Nanobody replacements against the rat polymeric immunoglobulin receptor

The target is an Ig-like V-type domain of the rat polymeric immunoglobulin receptor, which carries polymeric antibodies across epithelia. The site spans several strands and neighboring loops, with a mixture of hydrophobic, polar and charged residues.

Target sequence: NSRSVVKGVTGGSVAIVCPYNPKESSSLKYWCHWEADENGRCPVLVGTQALVQEGYEGRLALFDQPGSGAYTVILNQLTTQDSGFYWCLTDGDSRWRTTIELQVA

Starting nanobody: EVQLVESGGGLVQPGGSLRLSCAASGFTVSRYYMSWVRQAPGKGLEWIGRILTLGFISYNPSLQSLVTISRDNSKNTLYLQMNSLRAEDTATYYCARSVYGPDEYDYWGQGTTVTVSS

Predicted structure:
């Protein structure tokens, strides 16, 4: 469990590095938006196997090189509404997660 | 109030098929990670599979060829289709909702019992 702050600017892009447990090298990896007031929900925005939330096509992508120890989330065309908390997860092991605080100015 | 109600269990002959249902109320199933889990008599819990909020389905590799998970959002209901059933598939089958991570369950149904006659 770790926490990172990532800063971006409106109209710009960020690259978010999500480390994962090496034992999860072949697992589904995904990035979700934490909803503080919805009983801790974290709906998936993007994952491996080309999963992308409707409305994010073309500006959100996840890149994973199995065995590298981390995957990268690219979010383009930032707005201040992208600011918030996100989790880096793998399927079946929620103990290994990174909290990302995205701050867009 | 969140409720999960499994149904569709019963006695089935070896080689048969059965579809279980999990009717949800008090929340929208497509907004949560949802799992099927089973417990054979005298055994621990065995995870069967999970459907994510985007609809991607992940299965226990040892069961993947025997089961299919689906979701009907208009009925707010999760399904588990089981085929080629064997005596070892005798168990109580539960659906469960997750918050935070996919294996952090906050609500469970009462279970529905499947008995495969030998």
């Amino acid at each position: 469990n770790s926490r990172s702050v990532v800063k971006g600017v409106t109209g710009g892009s960020v690259a978010i590095v999500c480390p994962y447990n090496p034992k999860e090298s072949s697992s589904l990896k995904y990035w979700c938006h934490w909803e503080a007031d919805e009983n801790g929900r974290c709906p998936v925005l993007v994952g491996t196997q080309a999963l992308v939330q409707e409305g994010y096509e073309g500006r959100l992508a996840l890149f994973d090189q199995p065995g590298s120890g981390a995957y990268t989330v690219i979010l383009n065309q930032l707005t201040t509404q992208d600011s918030g908390f996100y989790w880096c997860l793998t399927d079946g092991d929620s103990r290994w997660r990174t909290t990302i605080e995205l701050q867009v100015a | 109030e969140v409720q999960l109600v499994e149904s569709g269990g019963g006695l089935v002959q070896p080689g048969g098929s059965l579809r279980l249902s999990c009717a949800a109320s008090g929340f929208t199933v497509s907004r949560y990670y949802m799992s099927w889990v089973r417990q054979a008599p005298g055994k621990g819990l065995e995870w069967i599979g999970r459907i994510l909020t985007l609809g991607f389905i992940s299965y226990n590799p040892s069961l993947q060829s025997l089961v299919t998970i689906s979701r009907d959002n208009s009925k707010n209901t999760l399904y588990l289709q089981m085929n080629s059933l064997r005596a070892e598939d005798t168990a109580t089958y539960y659906c469960a909702r997750s918050v935070y991570g996919p294996d952090e369950y906050d609500y469970w149904g009462q279970g529905t019992t499947v008995t495969v006659s030998s």

All structures and binding effects here are predicted by computation, not measured in a laboratory. Numbering runs sequentially along each chain rather than by an antibody scheme. Each step alters the binder and is compared with the best design so far, initially the starting nanobody.

Step 1. In CDR1, binder Arg31 and Tyr32 both rest against target Arg41. Arg31 also hydrogen-bonds to it through the backbone, while bringing like charges together. What follows from Arg31 to Pro with Tyr32 to Arg?

Prediction: The variant ranks worse and cannot be placed reliably on the target. Proline may constrain the loop, and the new arginine could keep positive charge near target Arg41, but the effects are not separated.

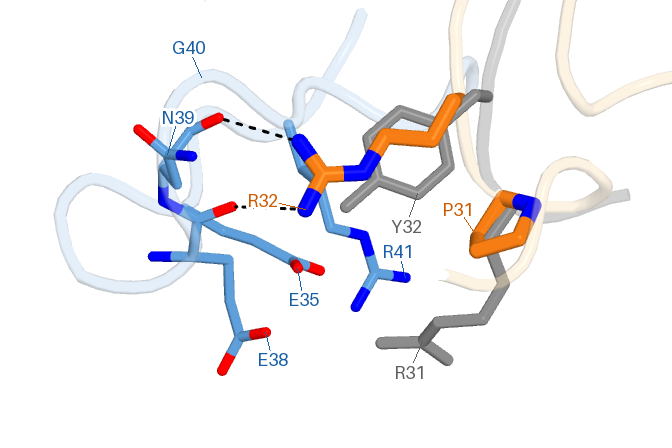
Arg31 to Pro and Tyr32 to Arg, with old side chains gray, new ones orange, and target residues, including Asn39 and Arg41, blue. In every panel, a dashed line is a polar contact in that particular model; only those that persist from model to model count as bonds in the text.

Step 2. Binder Arg50 in CDR2 forms a salt bridge with target Asp91, and Pro102 in CDR3 touches target Asp91 and Ser94. How do Arg50 to Tyr and Pro102 to Met fare?

Prediction: The calculation strongly disfavors them and finds no dependable complex. Neutral tyrosine cannot keep the salt bridge, a plausible cost, though methionine may contribute.

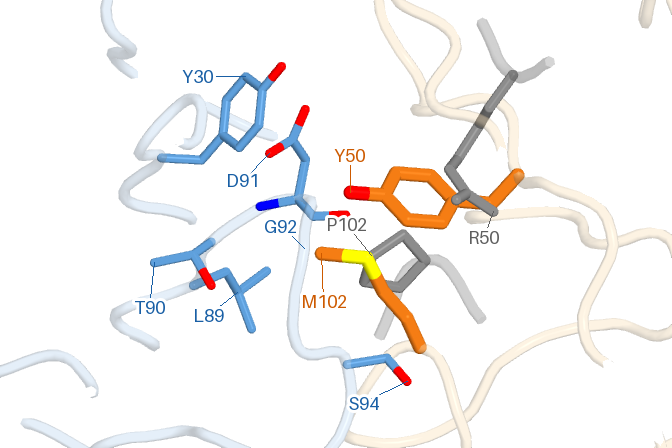
Arg50 to Tyr and Pro102 to Met near target Tyr30, Asp91 and Ser94.

Step 3. Binder Arg31 sits by target Arg41, while Phe56 in CDR2 lies against target Leu28, Gln49 and Leu51. What about Arg31 to Asp with Phe56 to Asn?

Prediction: This pair ranks worse, and its placement is uncertain. Aspartate should suit a neighboring arginine, so suspicion falls on losing the ring that covers the target's leucines.

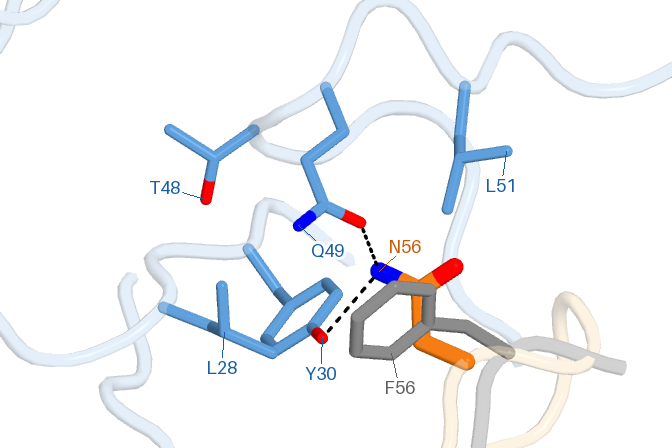
Phe56 to Asn beside target Leu28, Gln49 and Leu51.

Step 4. Binder Tyr100 in CDR3 contacts target Gly40 and Trp87. What does Tyr100 to Arg do?

Prediction: The ranking is essentially unchanged, and the starting design stays. Arginine touches the same residues, perhaps because its long chain and flat end can stand in for a ring.

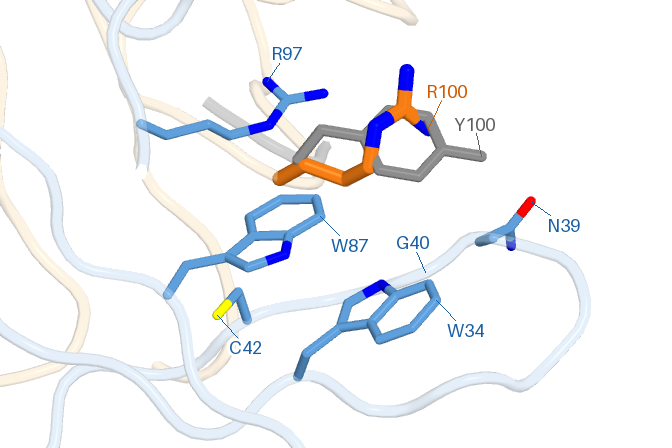
Tyr100 to Arg near target Gly40, Trp87 and Arg97.

Step 5. Binder Phe56 meets target Leu28, Gln49 and Leu51 with a bare ring. What comes of adding a hydroxyl through Phe56 to Tyr?

Prediction: The design ranks better, and Tyr56 is carried forward. It keeps those contacts, reaches target Gly47, and hydrogen-bonds to the backbone of Gly47 and Leu51. The gain probably comes from satisfying backbone polar groups without giving up aromatic packing.

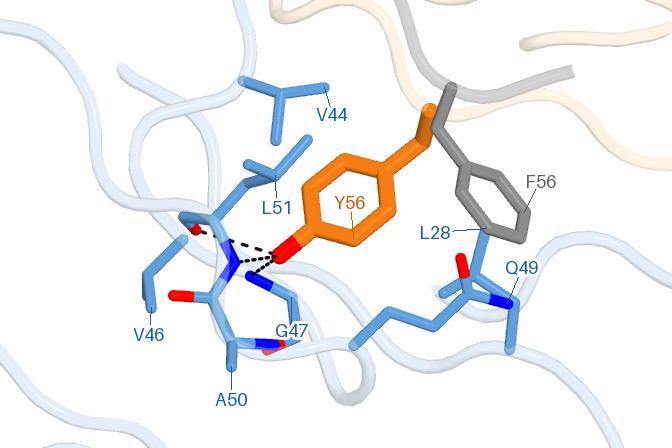
Phe56 to Tyr among target Leu28, Gly47, Gln49 and Leu51.

Step 6. Binder Arg50 pairs with target Asp91, and Tyr100 rests on target Gly40. How does Arg50 to Asn with Tyr100 to Asn compare?

Prediction: It ranks far worse, with no trustworthy bound arrangement. Short, neutral asparagines likely sacrifice both the salt bridge and the ring's contact surface.

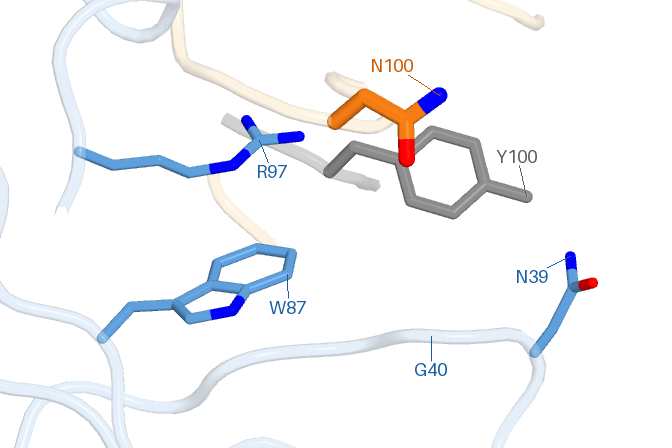
Tyr100 to Asn, overlaid on the earlier design's pose, near target Gly40 and Trp87.

Step 7. Binder Leu54 in CDR2 nestles among target Val44, Leu51, Val52 and Gln53. Val99 in CDR3 only grazes the target loop from Asn39 to Cys42. What happens with Leu54 to Ser and Val99 to Leu?

Prediction: The pair is heavily disfavored, and the complex is left unresolved. Small, polar serine probably leaves a hydrophobic patch uncovered, although the larger leucine might also crowd the loop.

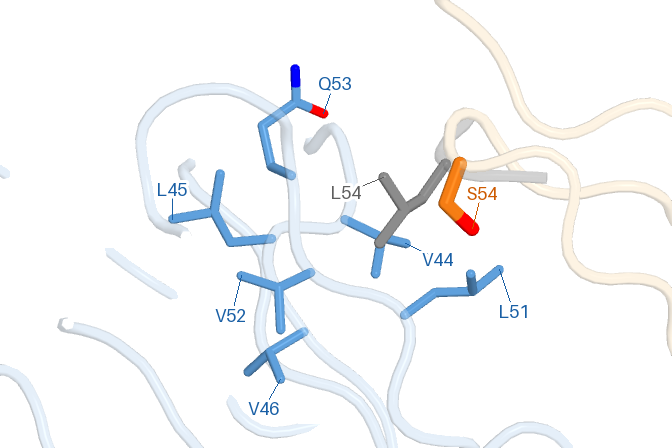
Leu54 to Ser, overlaid on the earlier design's pose, by target Val44, Leu51, Val52 and Gln53.

Step 8. Binder Val99 skims that same loop, where Tyr100 touches target Gly40. What is the effect of Val99 to Thr with Tyr100 to Trp?

Prediction: The calculation favors the pair, and both join the best design so far. Thr99 contacts target Arg41 and forms a backbone-to-backbone hydrogen bond with Cys42. Trp100 lies against target Trp87 and Arg97 and makes a backbone hydrogen bond to target Tyr30. Together these appear to outweigh the lost hydrogen bond from binder Asp103 to target Ser94.

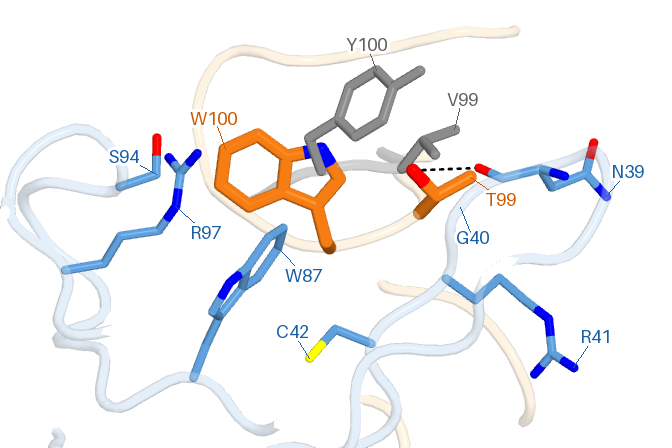
Val99 to Thr and Tyr100 to Trp near target Arg41, Cys42, Trp87 and Arg97.

Step 9. Binder Tyr33 in CDR1 touches target Tyr30, Cys42 and Val44 and hydrogen-bonds to the Cys42 backbone. Binder Trp100 leans on target Trp87 and Arg97. What about Tyr33 to Trp with Trp100 to Tyr?

Prediction: The result ranks far worse and lacks a reliable placement. Earlier designs tolerate Tyr100, so the bulkier Trp33, which has no hydroxyl, is the likelier cause, though it is not tested alone.

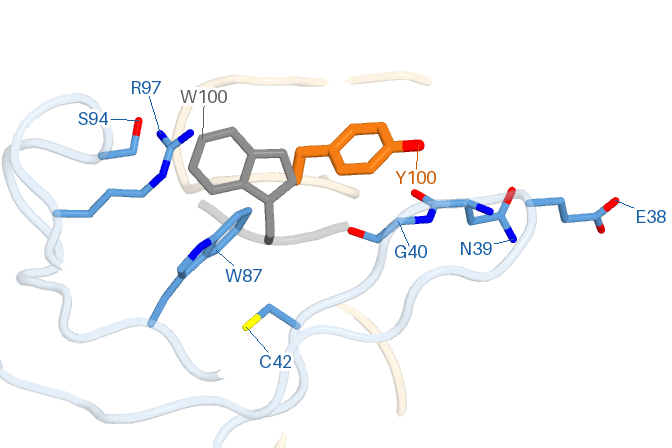
Trp100 to Tyr, overlaid on the earlier design's pose, near target Gly40, Trp87 and Arg97.

Step 10. Binder Tyr56 hydrogen-bonds to the backbone of target Gly47 and Leu51, whereas Asp106 in CDR3 has no lasting target contact. How do Tyr56 to Phe and Asp106 to Glu fare?

Prediction: They rank far worse, and no convincing complex emerges. Removing the hydroxyl presumably undoes step 5. Since the starting design accommodates Phe56, however, the contacts do not fully explain so large a fall.

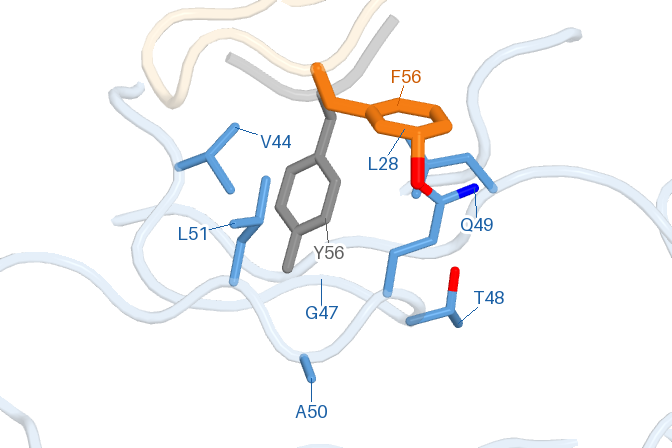
Tyr56 to Phe beside target Leu28, Gly47 and Leu51.

Step 11. Binder Arg31 still presses against the like-charged target Arg41. Thr53 in CDR2 touches target Pro43 and hydrogen-bonds to the Val44 backbone. What follows from Arg31 to Asp and Thr53 to Asp?

Prediction: This design ranks better, and both replacements are kept. Asp31 only brushes target Arg41, while Asp53 retains threonine's interactions and also lies against target Val44, a contact binder Tyr56 loses. Relief of charge repulsion and a closer fit at position 53 may both help. The presence of Asp31 here strengthens the suspicion against Asn56 in step 3.

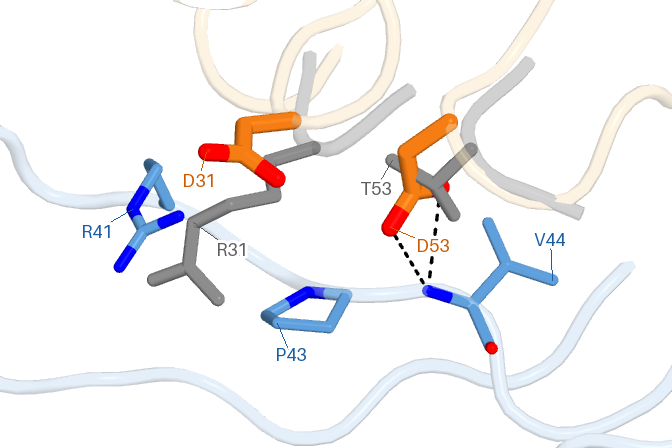
Arg31 to Asp and Thr53 to Asp with target Arg41, Pro43 and Val44.

Step 12. Binder Arg50 bridges to target Asp91, and Asp53 engages target Pro43 and Val44. What do Arg50 to Tyr and Asp53 to Ser produce?

Prediction: The variant is strongly disfavored, its position on the target uncertain. As in steps 2 and 6, a large fall accompanies the loss of Arg50. That points to the salt bridge, although each case includes another replacement.

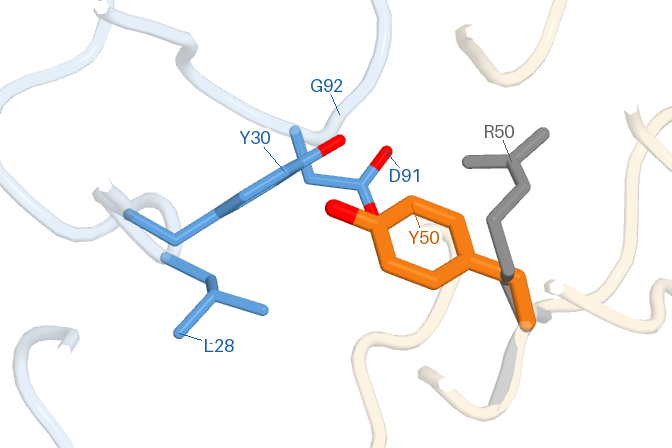
Arg50 to Tyr, overlaid on the earlier design's pose, near target Tyr30 and Asp91.

Step 13. Binder Leu52 in CDR2 covers target Leu28, Tyr30 and Val44, while Pro102 now makes only glancing contact with target Tyr30 and Asp91. How does Leu52 to Tyr with Pro102 to Leu compare?

Prediction: Favored by the calculation, it becomes the best design so far. Tyr52 keeps leucine's contacts and adds a hydrogen bond to target Asp91, and Leu102 settles against target Asp91 and Ser94. Either replacement could supply the gain by engaging this loop more fully.

Elsewhere, binder Tyr32 reaches target Asn39, Thr99 reaches target Gly40, and the Gly101 backbone hydrogen-bonds to target Ser94. Binder Tyr33 and Trp100 lose touch with target Tyr30 and Leu89, respectively.

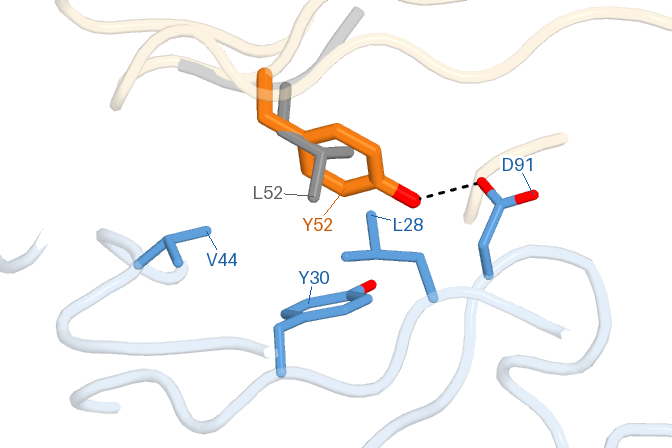
Leu52 to Tyr among target Leu28, Tyr30, Val44 and Asp91.

Step 14. Binder Tyr52 combines packing with its hydrogen bond to target Asp91, and Asp103 in CDR3 has no consistent target partner. What comes of Tyr52 to Leu and Asp103 to Pro?

Prediction: The pair ranks far worse. Leu52 keeps the packing but not the hydrogen bond, and Pro103 scarcely reaches target Ser94. Binder Tyr33 regains target Tyr30, but Gly101 and Leu102 lose their hold on target Ser94, and Ile57 loses its backbone hydrogen bond to target Gln49. Proline may distort CDR3, compounding the missing hydroxyl.

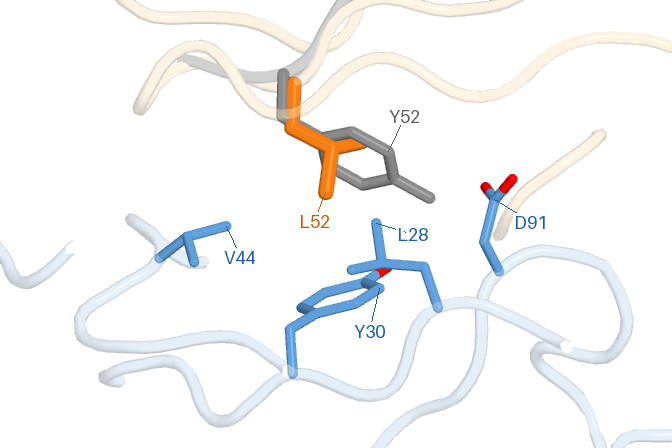
Tyr52 to Leu among target Leu28, Tyr30, Val44 and Asp91.

Step 15. Binder Tyr33 hydrogen-bonds to the target's Cys42 backbone and Tyr52 to target Asp91, and both touch target Val44. What about Tyr33 to Phe with Tyr52 to Leu?

Prediction: The calculation disfavors this sharply and cannot settle on a complex. Both hydroxyls are gone. Because earlier designs accommodate Leu52, the result hints that the Tyr33 hydroxyl matters, in keeping with step 9.

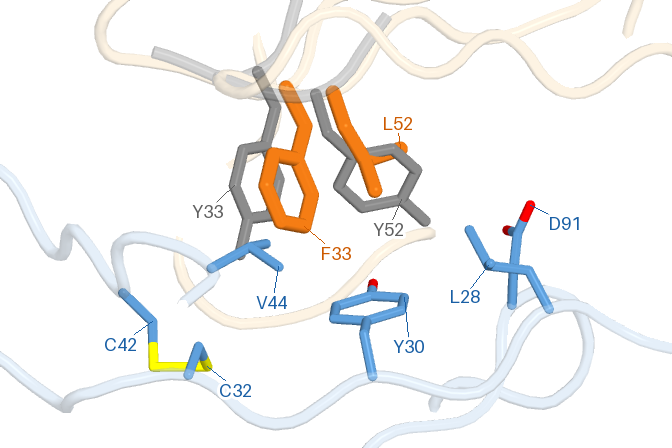
Tyr33 to Phe and Tyr52 to Leu near target Tyr30, Cys42, Val44 and Asp91.

Step 16. Binder Gly55 in CDR2 makes only faint contact with target Leu51. What does Gly55 to Pro do?

Prediction: It ranks far worse, with no dependable placement. Direct contacts do not explain this. Glycine allows backbone angles that proline forbids, and these may position its neighbors, Leu54 and Tyr56.

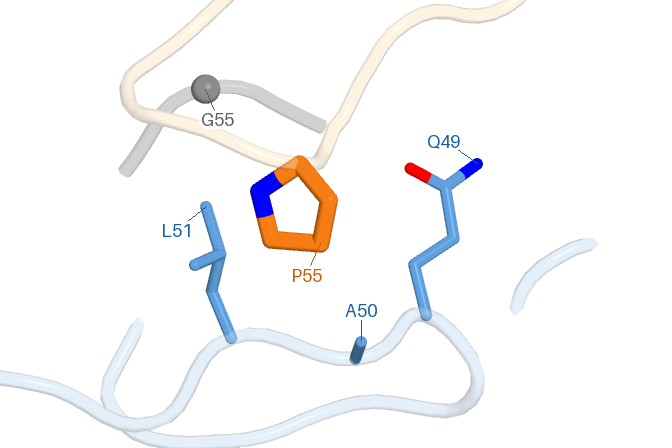
Gly55 to Pro, overlaid on the earlier design's pose, beside target Gln49, Ala50 and Leu51.

Step 17. Binder Tyr32 lies against target Asn39 and Arg41 and hydrogen-bonds to Asn39. How does Tyr32 to Glu fare?

Prediction: It is strongly disfavored, even though Glu32 forms a salt bridge with target Arg41 and binder Asp31 gains a backbone hydrogen bond to the same residue. The interactions with target Asn39 disappear, and binder Thr99 loses target Gly40. Binder Trp100 loses its backbone hydrogen bond with Gly40 and its contact with target Ser94. A charge pair apparently cannot replace a ring that may also help seat CDR3.

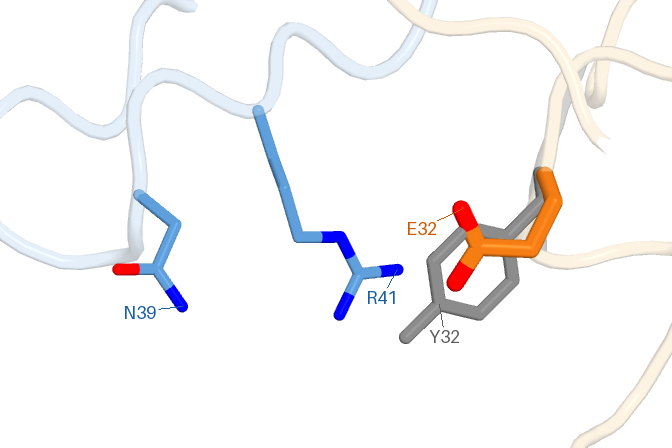
Tyr32 to Glu beside target Asn39 and Arg41.

The best design overall comes from step 13. It ranks far better than the start, and its interface is predicted with confidence. It carries Arg31 to Asp, Leu52 to Tyr, Thr53 to Asp, Phe56 to Tyr, Val99 to Thr, Tyr100 to Trp and Pro102 to Leu.

Final sequence: EVQLVESGGGLVQPGGSLRLSCAASGFTVSDYYMSWVRQAPGKGLEWIGRIYDLGYISYNPSLQSLVTISRDNSKNTLYLQMNSLRAEDTATYYCARSTWGLDEYDYWGQGTTVTVSS

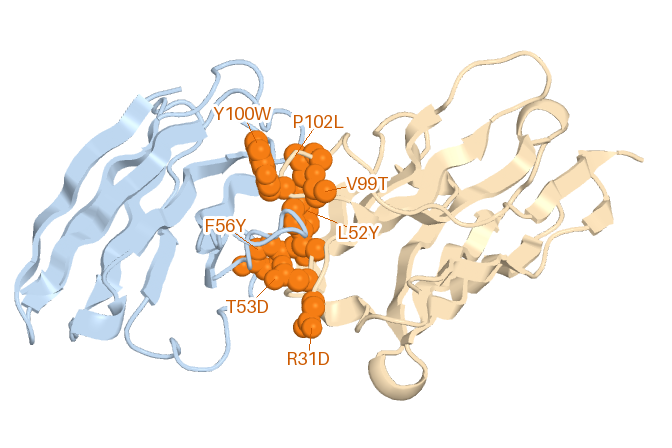
The whole final complex, with the target pale blue, the binder pale orange, and side chains that differ from the start as orange spheres.

The predictions favor a binder whose CDR2 covers the target's hydrophobic patch around Leu28, Val44 and Leu51 while hydrogen-bonding to nearby polar groups. Binder Tyr56 is the clearest case, and Tyr52 and CDR1's Tyr33 follow the same pattern of ring plus hydroxyl. The favored designs also keep hydrophobic Leu54, positive Arg50 opposite target Asp91, and aromatic Tyr32 against target Asn39 and Arg41.

With support only as pairs, the predictions favor aspartates at binder positions 31 and 53, small polar Thr99 with the broad ring of Trp100, and hydrophobic Leu102 with Tyr52. They disfavor proline at 55 and glutamate at 32. Less directly, they argue against removing the charge at 50, putting small polar residues at 54 or 56, stripping the hydroxyls from 33, 52 or 56, and introducing proline at 31 or 103.